Reading a minibinder interface on a Daphnia IRE1-like kinase

The starting design is a 78-residue helical minibinder that lays its first and third helices against a largely helical face of its target, an IRE1-like serine/threonine kinase/endoribonuclease from Daphnia. All structures and binding effects here are computed, not measured.

Target sequence, possibly a single domain: MATNSNVSLSISIDRQKVLGKGAYGIVYEGTWMNRKVAVKRIQIENVENNKGGEEALQELDHPNVVKLYHVESNHDFRIYALEFCQASLDQKFLDDKKPGKYRGLMPPDEEVCLQLAQGMEHIHEKGLIHRDLKPENVLIWVDTTGEKVVMKWADFGLSKQVNPTGSHSISGMRGTHN

Starting binder: MTQEEFKKLLEEVKDIFEERKKEKEFSPVDEEEFRKIRKKFKDVDLSDEELRRHINYMLGILYDLSGDKRLLRRLKKE

Folding the sequences together gives this model.
Amino acid sequence: MATNSNVSLSISIDRQKVLGKGAYGIVYEGTWMNRKVAVKRIQIENVENNKGGEEALQELDHPNVVKLYHVESNHDFRIYALEFCQASLDQKFLDDKKPGKYRGLMPPDEEVCLQLAQGMEHIHEKGLIHRDLKPENVLIWVDTTGEKVVMKWADFGLSKQVNPTGSHSISGMRGTHN
Amino acid sequence: MTQEEFKKLLEEVKDIFEERKKEKEFSPVDEEEFRKIRKKFKDVDLSDEELRRHINYMLGILYDLSGDKRLLRRLKKE
Repeated sequence: MATNSNVSLSISIDRQKVLGKGAYGIVYEGTWMNRKVAVKRIQIENVENNKGGEEALQELDHPNVVKLYHVESNHDFRIYALEFCQASLDQKFLDDKKPGKYRGLMPPDEEVCLQLAQGMEHIHEKGLIHRDLKPENVLIWVDTTGEKVVMKWADFGLSKQVNPTGSHSISGMRGTHN
Repeated sequence: MTQEEFKKLLEEVKDIFEERKKEKEFSPVDEEEFRKIRKKFKDVDLSDEELRRHINYMLGILYDLSGDKRLLRRLKKE
């Protein structure tokens, strides 16, 4: 089909704007379908380690979980267009003098906890677990007015619960002896 | 759980969190703490395992928000 449509539908990456770094790749600012997005790239050889998480995010639809908009691959990378968020929660905890500290609005701590717990319940209802509960994996989304601030679980650390490790010996979970 | 049930649970977990801050160690809910909460949530359609999971998530999040990094990382690694 037309190569022009292929170019206009591709994820565009601003490699000068690094939003964060994870175990399997760097997150950049980018554009997809004229929308500002967060762009995660994973080297093709590492895709299998992330495949469960990718499939999981495609099934999730919750205000407290980051949205996955699009996935594409090239020879070297698998590339994800994710909902753009203003910061991660760990940036709130930076010292006041550190560059990159998040200084925007925050909900009260109780509301933050409630939002994250509700997001996690949704994840678990879909048969998934989040293995890594740390501030780097919580994103701060701010609406265009700056007035609404929402906490969102990032995609890192998600995995299917059905294969806990192939440990069929979740025998403790069978407290019913069956 | 309904949002109201989440809010009620959060109030119980905050009590545990405030006591645990004095100890300077984060740990999962213990049996005595859990049983007190379970009784208050006896009519909620959750298994003990599910309720314990909710409690421990909330407790972990509260520790993250407190900024006491000495405690938060140890439990996350387990």

On binder helix 1, Phe6, Lys7 and Leu10 cover the target helix from Glu110 to Glu121, and Lys14 forms a salt bridge with Glu110. On helix 3, Arg53 and Tyr57 meet the target's His124, while Met58, Ile61 and Leu65 lie on mostly nonpolar residues, including Val112, Cys113, Leu116 and Ala117. Each mutant makes one substitution in the working design, the best binder so far.

Relative to the starting design, D64I is predicted to strengthen the association with the target. The aspartate on helix 3 rests only on the target's Pro135, whereas isoleucine also reaches Leu133, and the binder shifts. A branched hydrocarbon probably suits this nonpolar loop patch better than a carboxylate. Ile64 is carried forward.

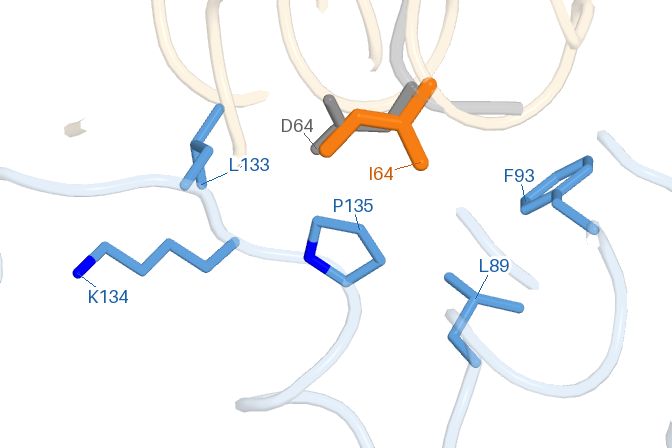
D64I, with the old side chain gray, the new one orange, and target residues including Leu133 and Pro135 blue. These views use one predicted model apiece and draw its polar contacts as dashes; the discussion ignores those that don't recur across predictions.

F6V is expected to make the binder bind worse. Phenylalanine on helix 1 spans the target's Ala117, Gln118 and Glu121; valine loses Gln118, and the pose moves. The shorter side chain seems to lack the necessary reach, so Phe6 stays.

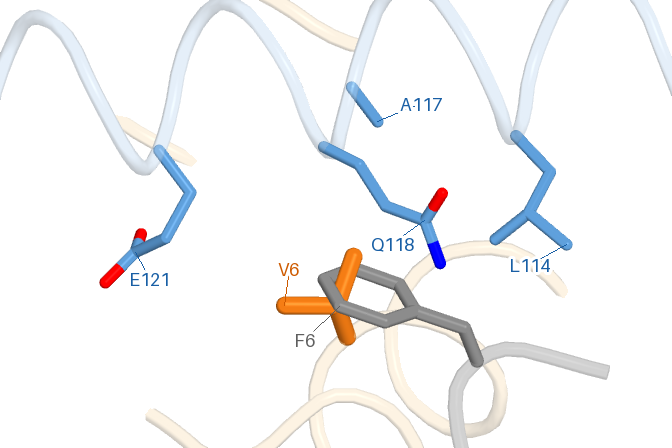
F6V beside target Leu114, Ala117, Gln118 and Glu121.

In this binder, L65K sharply reduces predicted binding. Leucine on helix 3 lies against the target's Asp109 and Val112, but the lysine mutant cannot be placed reliably. Despite the nearby acid, the likely problem is putting a charge where a hydrocarbon fits.

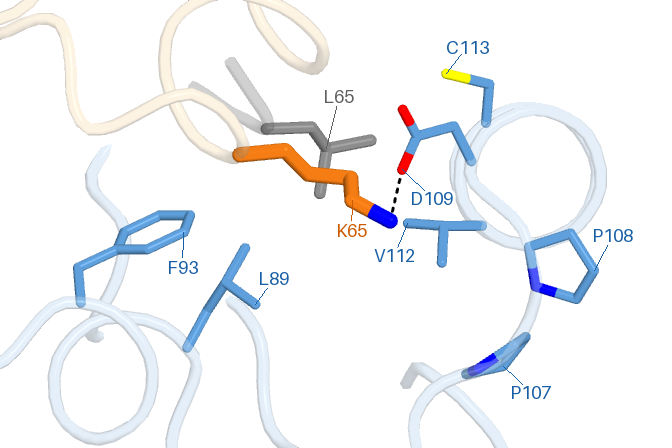
L65K among target residues including Asp109, Val112 and Cys113.

Compared with the working design, Q3Y strengthens the modelled association. Glutamine near the start of helix 1 only grazes the target's Gln118, while tyrosine settles against both Leu114 and Gln118. The broad ring plausibly covers more surface, outweighing a lost contact between binder Tyr57 and target Leu133. Tyr3 joins Ile64 in the working design.

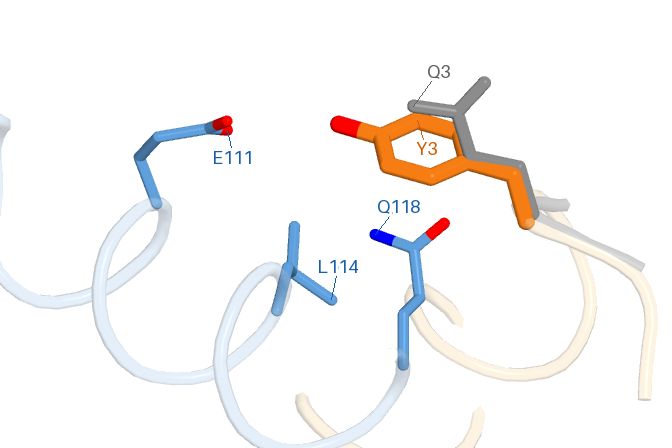
Q3Y with target Glu111, Leu114 and Gln118.

With F6D, the binder is predicted to bind about as well as before. Aspartate trades the ring's packing for a hydrogen bond to the target's Gln118, while approaching the like charge of Glu121. That glutamate gains a hydrogen bond from binder His54 and loses one from the Met1 backbone. These changes may roughly cancel, and Phe6 is retained.

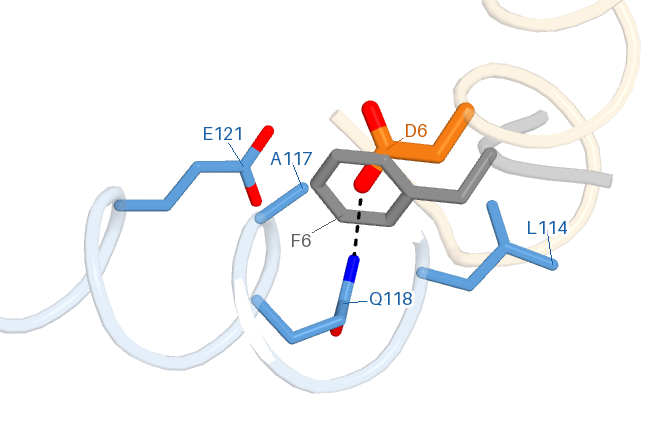
F6D near target Gln118 and Glu121.

I64A greatly reduces computed binding. In the working design, isoleucine touches the target's Leu89, Leu133 and Pro135; with alanine, no dependable pose emerges. A lone methyl group is presumably too small for this patch, so nonpolar character alone is not enough.

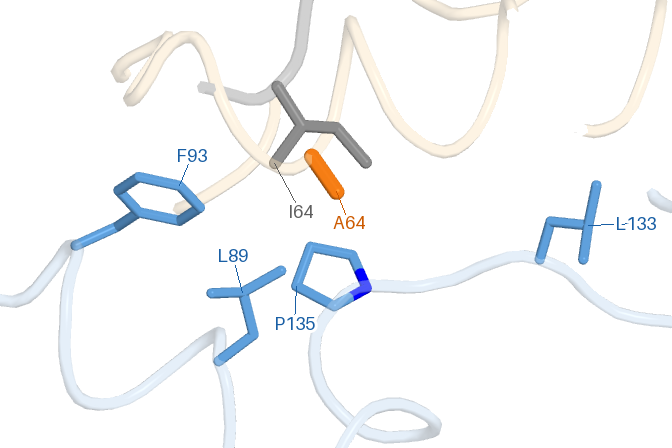
I64A with target Leu89, Phe93, Leu133 and Pro135.

L75Y leaves the predicted association essentially unchanged. Leucine on helix 4 only brushes the target's Leu133 and Lys134. Tyrosine makes fuller contact with Leu133, as does binder Tyr57, but this extra packing apparently adds little. Leu75 stays.

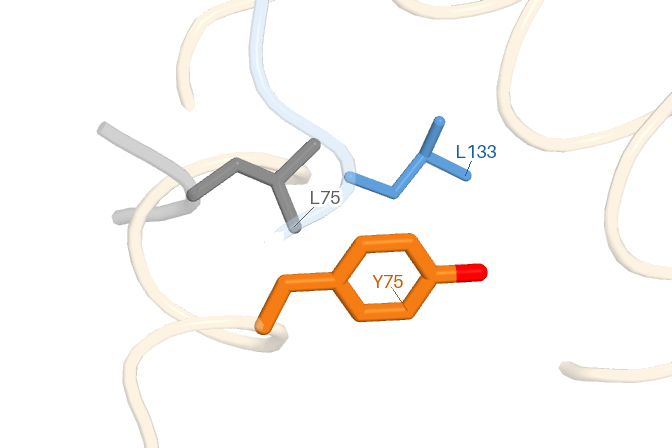
L75Y beside target Leu133, with the old binder overlaid on the new pose.

Y57F is expected to make the binder bind far worse. In the working design, this helix 3 tyrosine rests on the target's Met120 and hydrogen bonds to the backbone of His130. The phenylalanine mutant has no trustworthy placement. Since only the hydroxyl is removed, its hydrogen bonding probably helps anchor the binder.

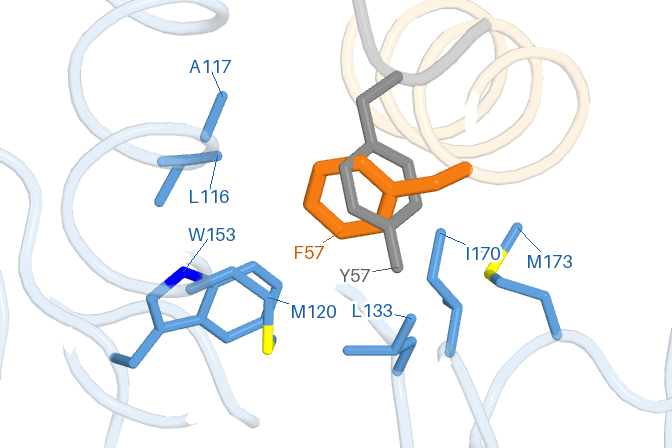
Y57F among target residues including Met120, Leu133 and Trp153.

F6V, now in a binder carrying Tyr3, greatly reduces predicted binding. Valine gives up the ring's packing on the target's Ala117, Gln118 and Glu121 and merely skims Leu114 and Ala117. Binder Lys7 and Leu10 also lose contacts, suggesting that helix 1 loosens more widely.

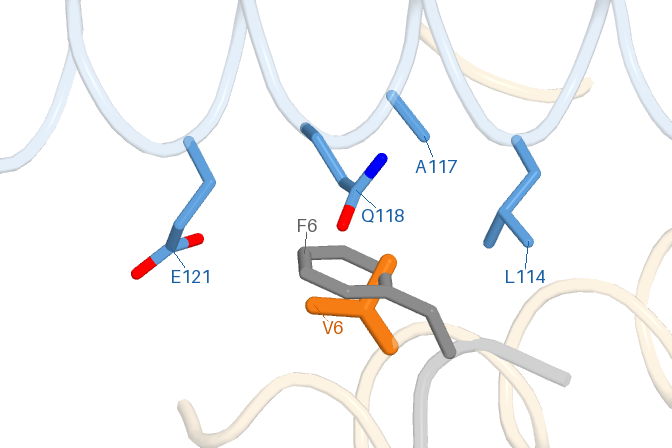
F6V in the Tyr3 binder, with target Leu114, Ala117, Gln118 and Glu121.

Relative to the working design, L75F makes no appreciable difference to the modelled association. Phenylalanine, like leucine, hardly meets the target's Leu133. With neither aromatic residue helping, position 75 looks peripheral, and leucine is kept.

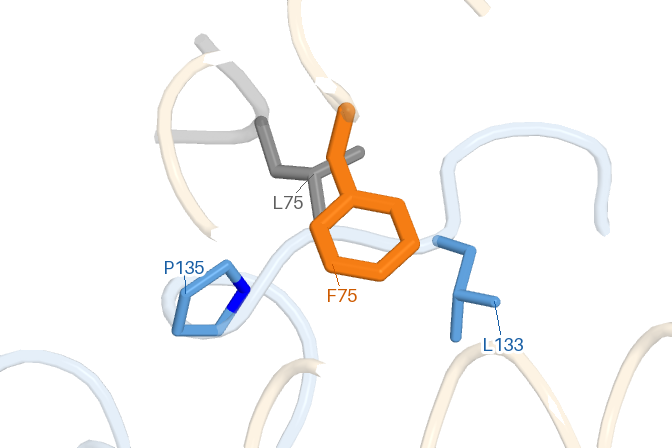
L75F near target Leu133 and Pro135.

H54K is predicted to make the binder bind worse. Histidine on helix 3 leans on the target's Glu121, and lysine forms a salt bridge with it. However, the binder shifts, Phe6 leaves the target's Gln118, and Tyr57 loses its bond to the His130 backbone. The new charge pair seems to cost more elsewhere than it supplies.

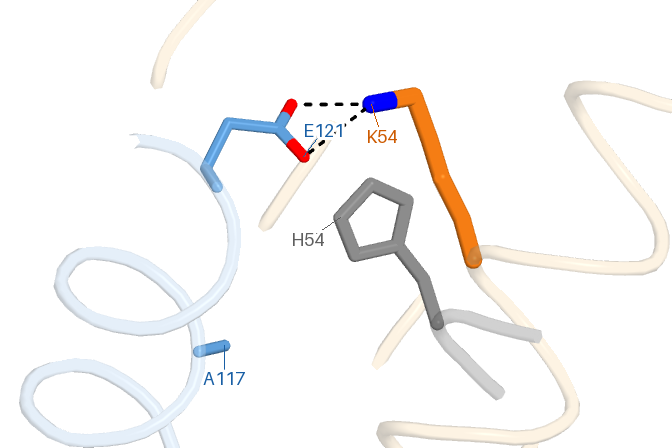
H54K with target Ala117 and Glu121.

In this binder, F6K boosts predicted binding. Lysine gives up the ring's contact with the target's Ala117, but keeps Gln118 and forms a salt bridge with Glu121. Binder Leu72 also gains the target's Pro135, although the Lys14 salt bridge to Glu110 is lost. Phenylalanine, aspartate and lysine all engage Gln118, which valine misses, and lysine probably benefits from adding a complementary charge. Lys6 is carried forward with Tyr3 and Ile64.

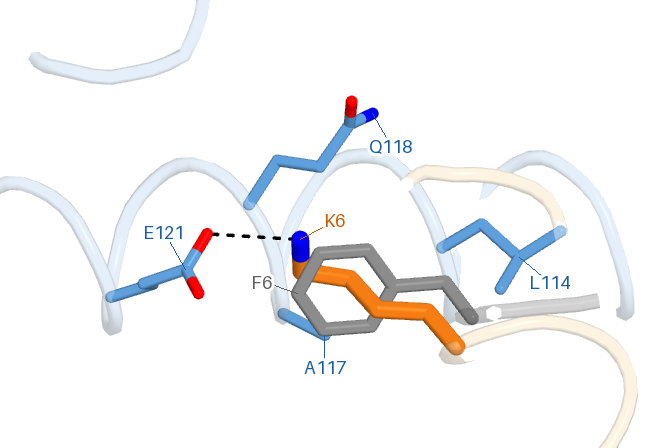
F6K beside target Leu114, Ala117, Gln118 and Glu121.

R53E weakens the computed association. Both arginine and glutamate lie against the target's His124 from helix 3, but the pose changes, separating binder Met58 from Ala117 and Leu65 from Cys113. That lost packing may matter, though the local contacts do not explain why the charge reversal causes it.

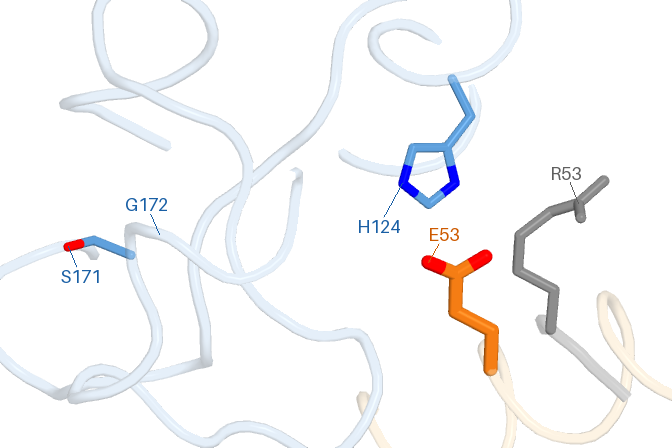
R53E with target His124, Ser171 and Gly172.

With G67A, the binder is expected to bind worse. Either residue, in the loop after helix 3, makes only glancing contact with the target's Phe93. The binder moves, and its Leu65 and Leu72 lose Cys113 and Pro135, respectively. Glycine may permit a backbone turn that alanine strains.

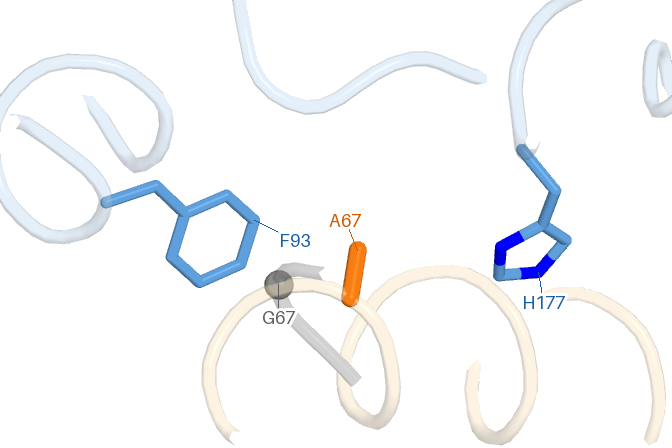
G67A near target Phe93 and His177.

L65W reduces predicted binding by a wide margin. Leucine here sits on the target's Val112 and Cys113. Tryptophan loses Cys113 but reaches Leu89, Lys92, Met106 and Asp109, hydrogen bonding to the last. More contacts need not mean a better fit: together with lysine, this suggests a site suited to a nonpolar side chain of moderate size.

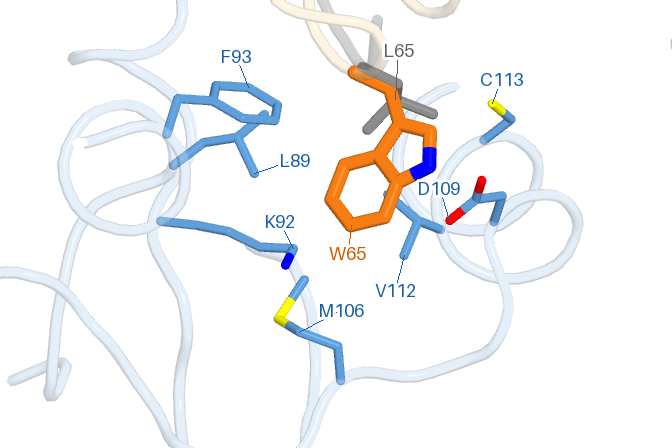
L65W among target residues including Leu89, Lys92, Met106, Asp109 and Val112.

Relative to the working design, I64D greatly weakens the predicted association. Isoleucine now covers the target's Leu133, Lys134 and Pro135, while the restored aspartate scarcely reaches Phe93 and Pro135, and the binder shifts. As with alanine, the loss of nonpolar bulk is the likely cause.

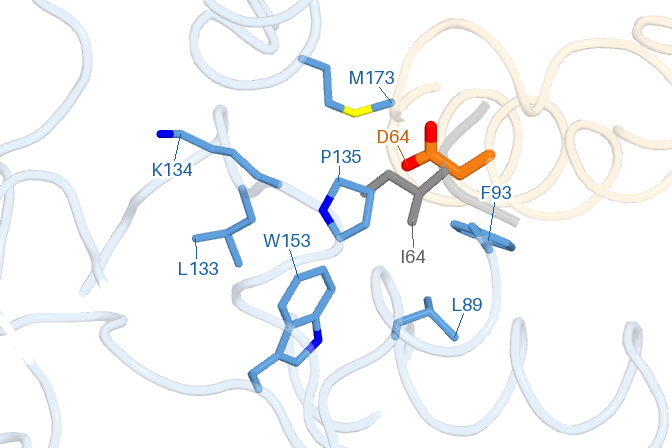
I64D with target residues including Phe93, Leu133, Lys134 and Pro135.

S66N is predicted to make the binder bind worse. Neither residue, at the end of helix 3, holds a persistent contact with the target. Yet the pose moves, and binder Tyr57 loses its hydrogen bond to target His124. The effect appears indirect, perhaps through the shape of the helix end.

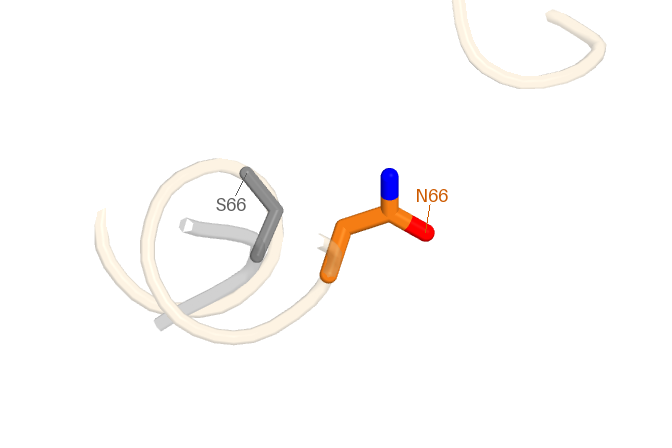
S66N, with no target residue close enough to draw.

In this binder, N56L strongly reduces modelled binding. Asparagine on helix 3 has no lasting partner on the target, and the leucine mutant yields no reliable pose. The contacts do not explain this loss, and Asn56 stays.

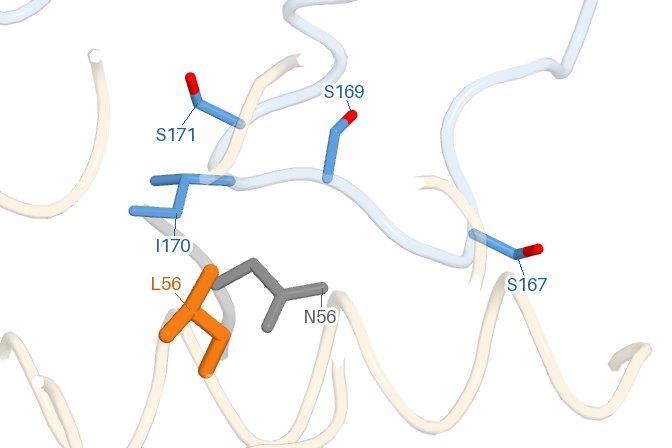
N56L overlaid on the earlier design's pose, near target Ser167, Ser169, Ile170 and Ser171.

The best design overall combines D64I, Q3Y and F6K. It is predicted to bind far better than the starting design, with a confidently modelled interface.

Final binder: MTYEEKKKLLEEVKDIFEERKKEKEFSPVDEEEFRKIRKKFKDVDLSDEELRRHINYMLGILYILSGDKRLLRRLKKE

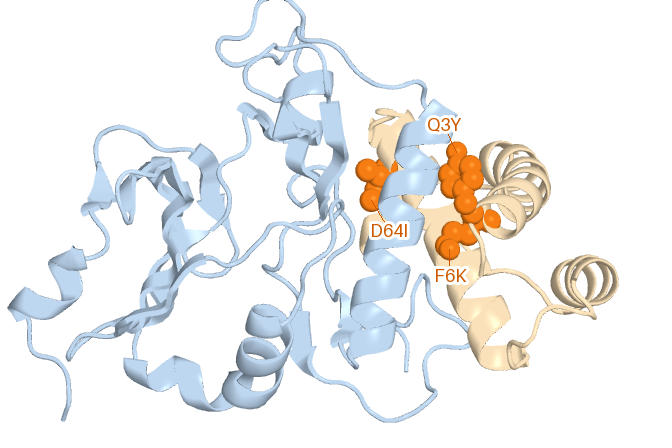
The final complex, with the target pale blue, the binder pale orange and the substituted side chains as orange spheres.

For this target, the predictions favor a nonpolar center with well-placed polar contacts around it. Binder Leu10, Met58, Ile61 and Leu62 cover the target helix around Cys113 and Ala117, although these positions are untested. Position 64 needs nonpolar bulk, such as isoleucine, against Leu133 and Pro135, and position 65 prefers leucine against Val112 and Cys113. Position 57 needs tyrosine with its hydroxyl, which bonds to the target's His124 in the final model. On helix 1, the favored residues are tyrosine at 3, covering target Leu114 and hydrogen bonding to Glu111, and lysine at 6, pairing with Glu121.

The predictions argue against valine at binder position 6, alanine or aspartate at 64, and lysine or tryptophan at 65, and they show no gain from aromatics at 75. They also favor keeping Arg53, His54, Asn56, Ser66 and Gly67, since the substitution tried at each unsettles the pose, even where the residue has little direct contact with the target.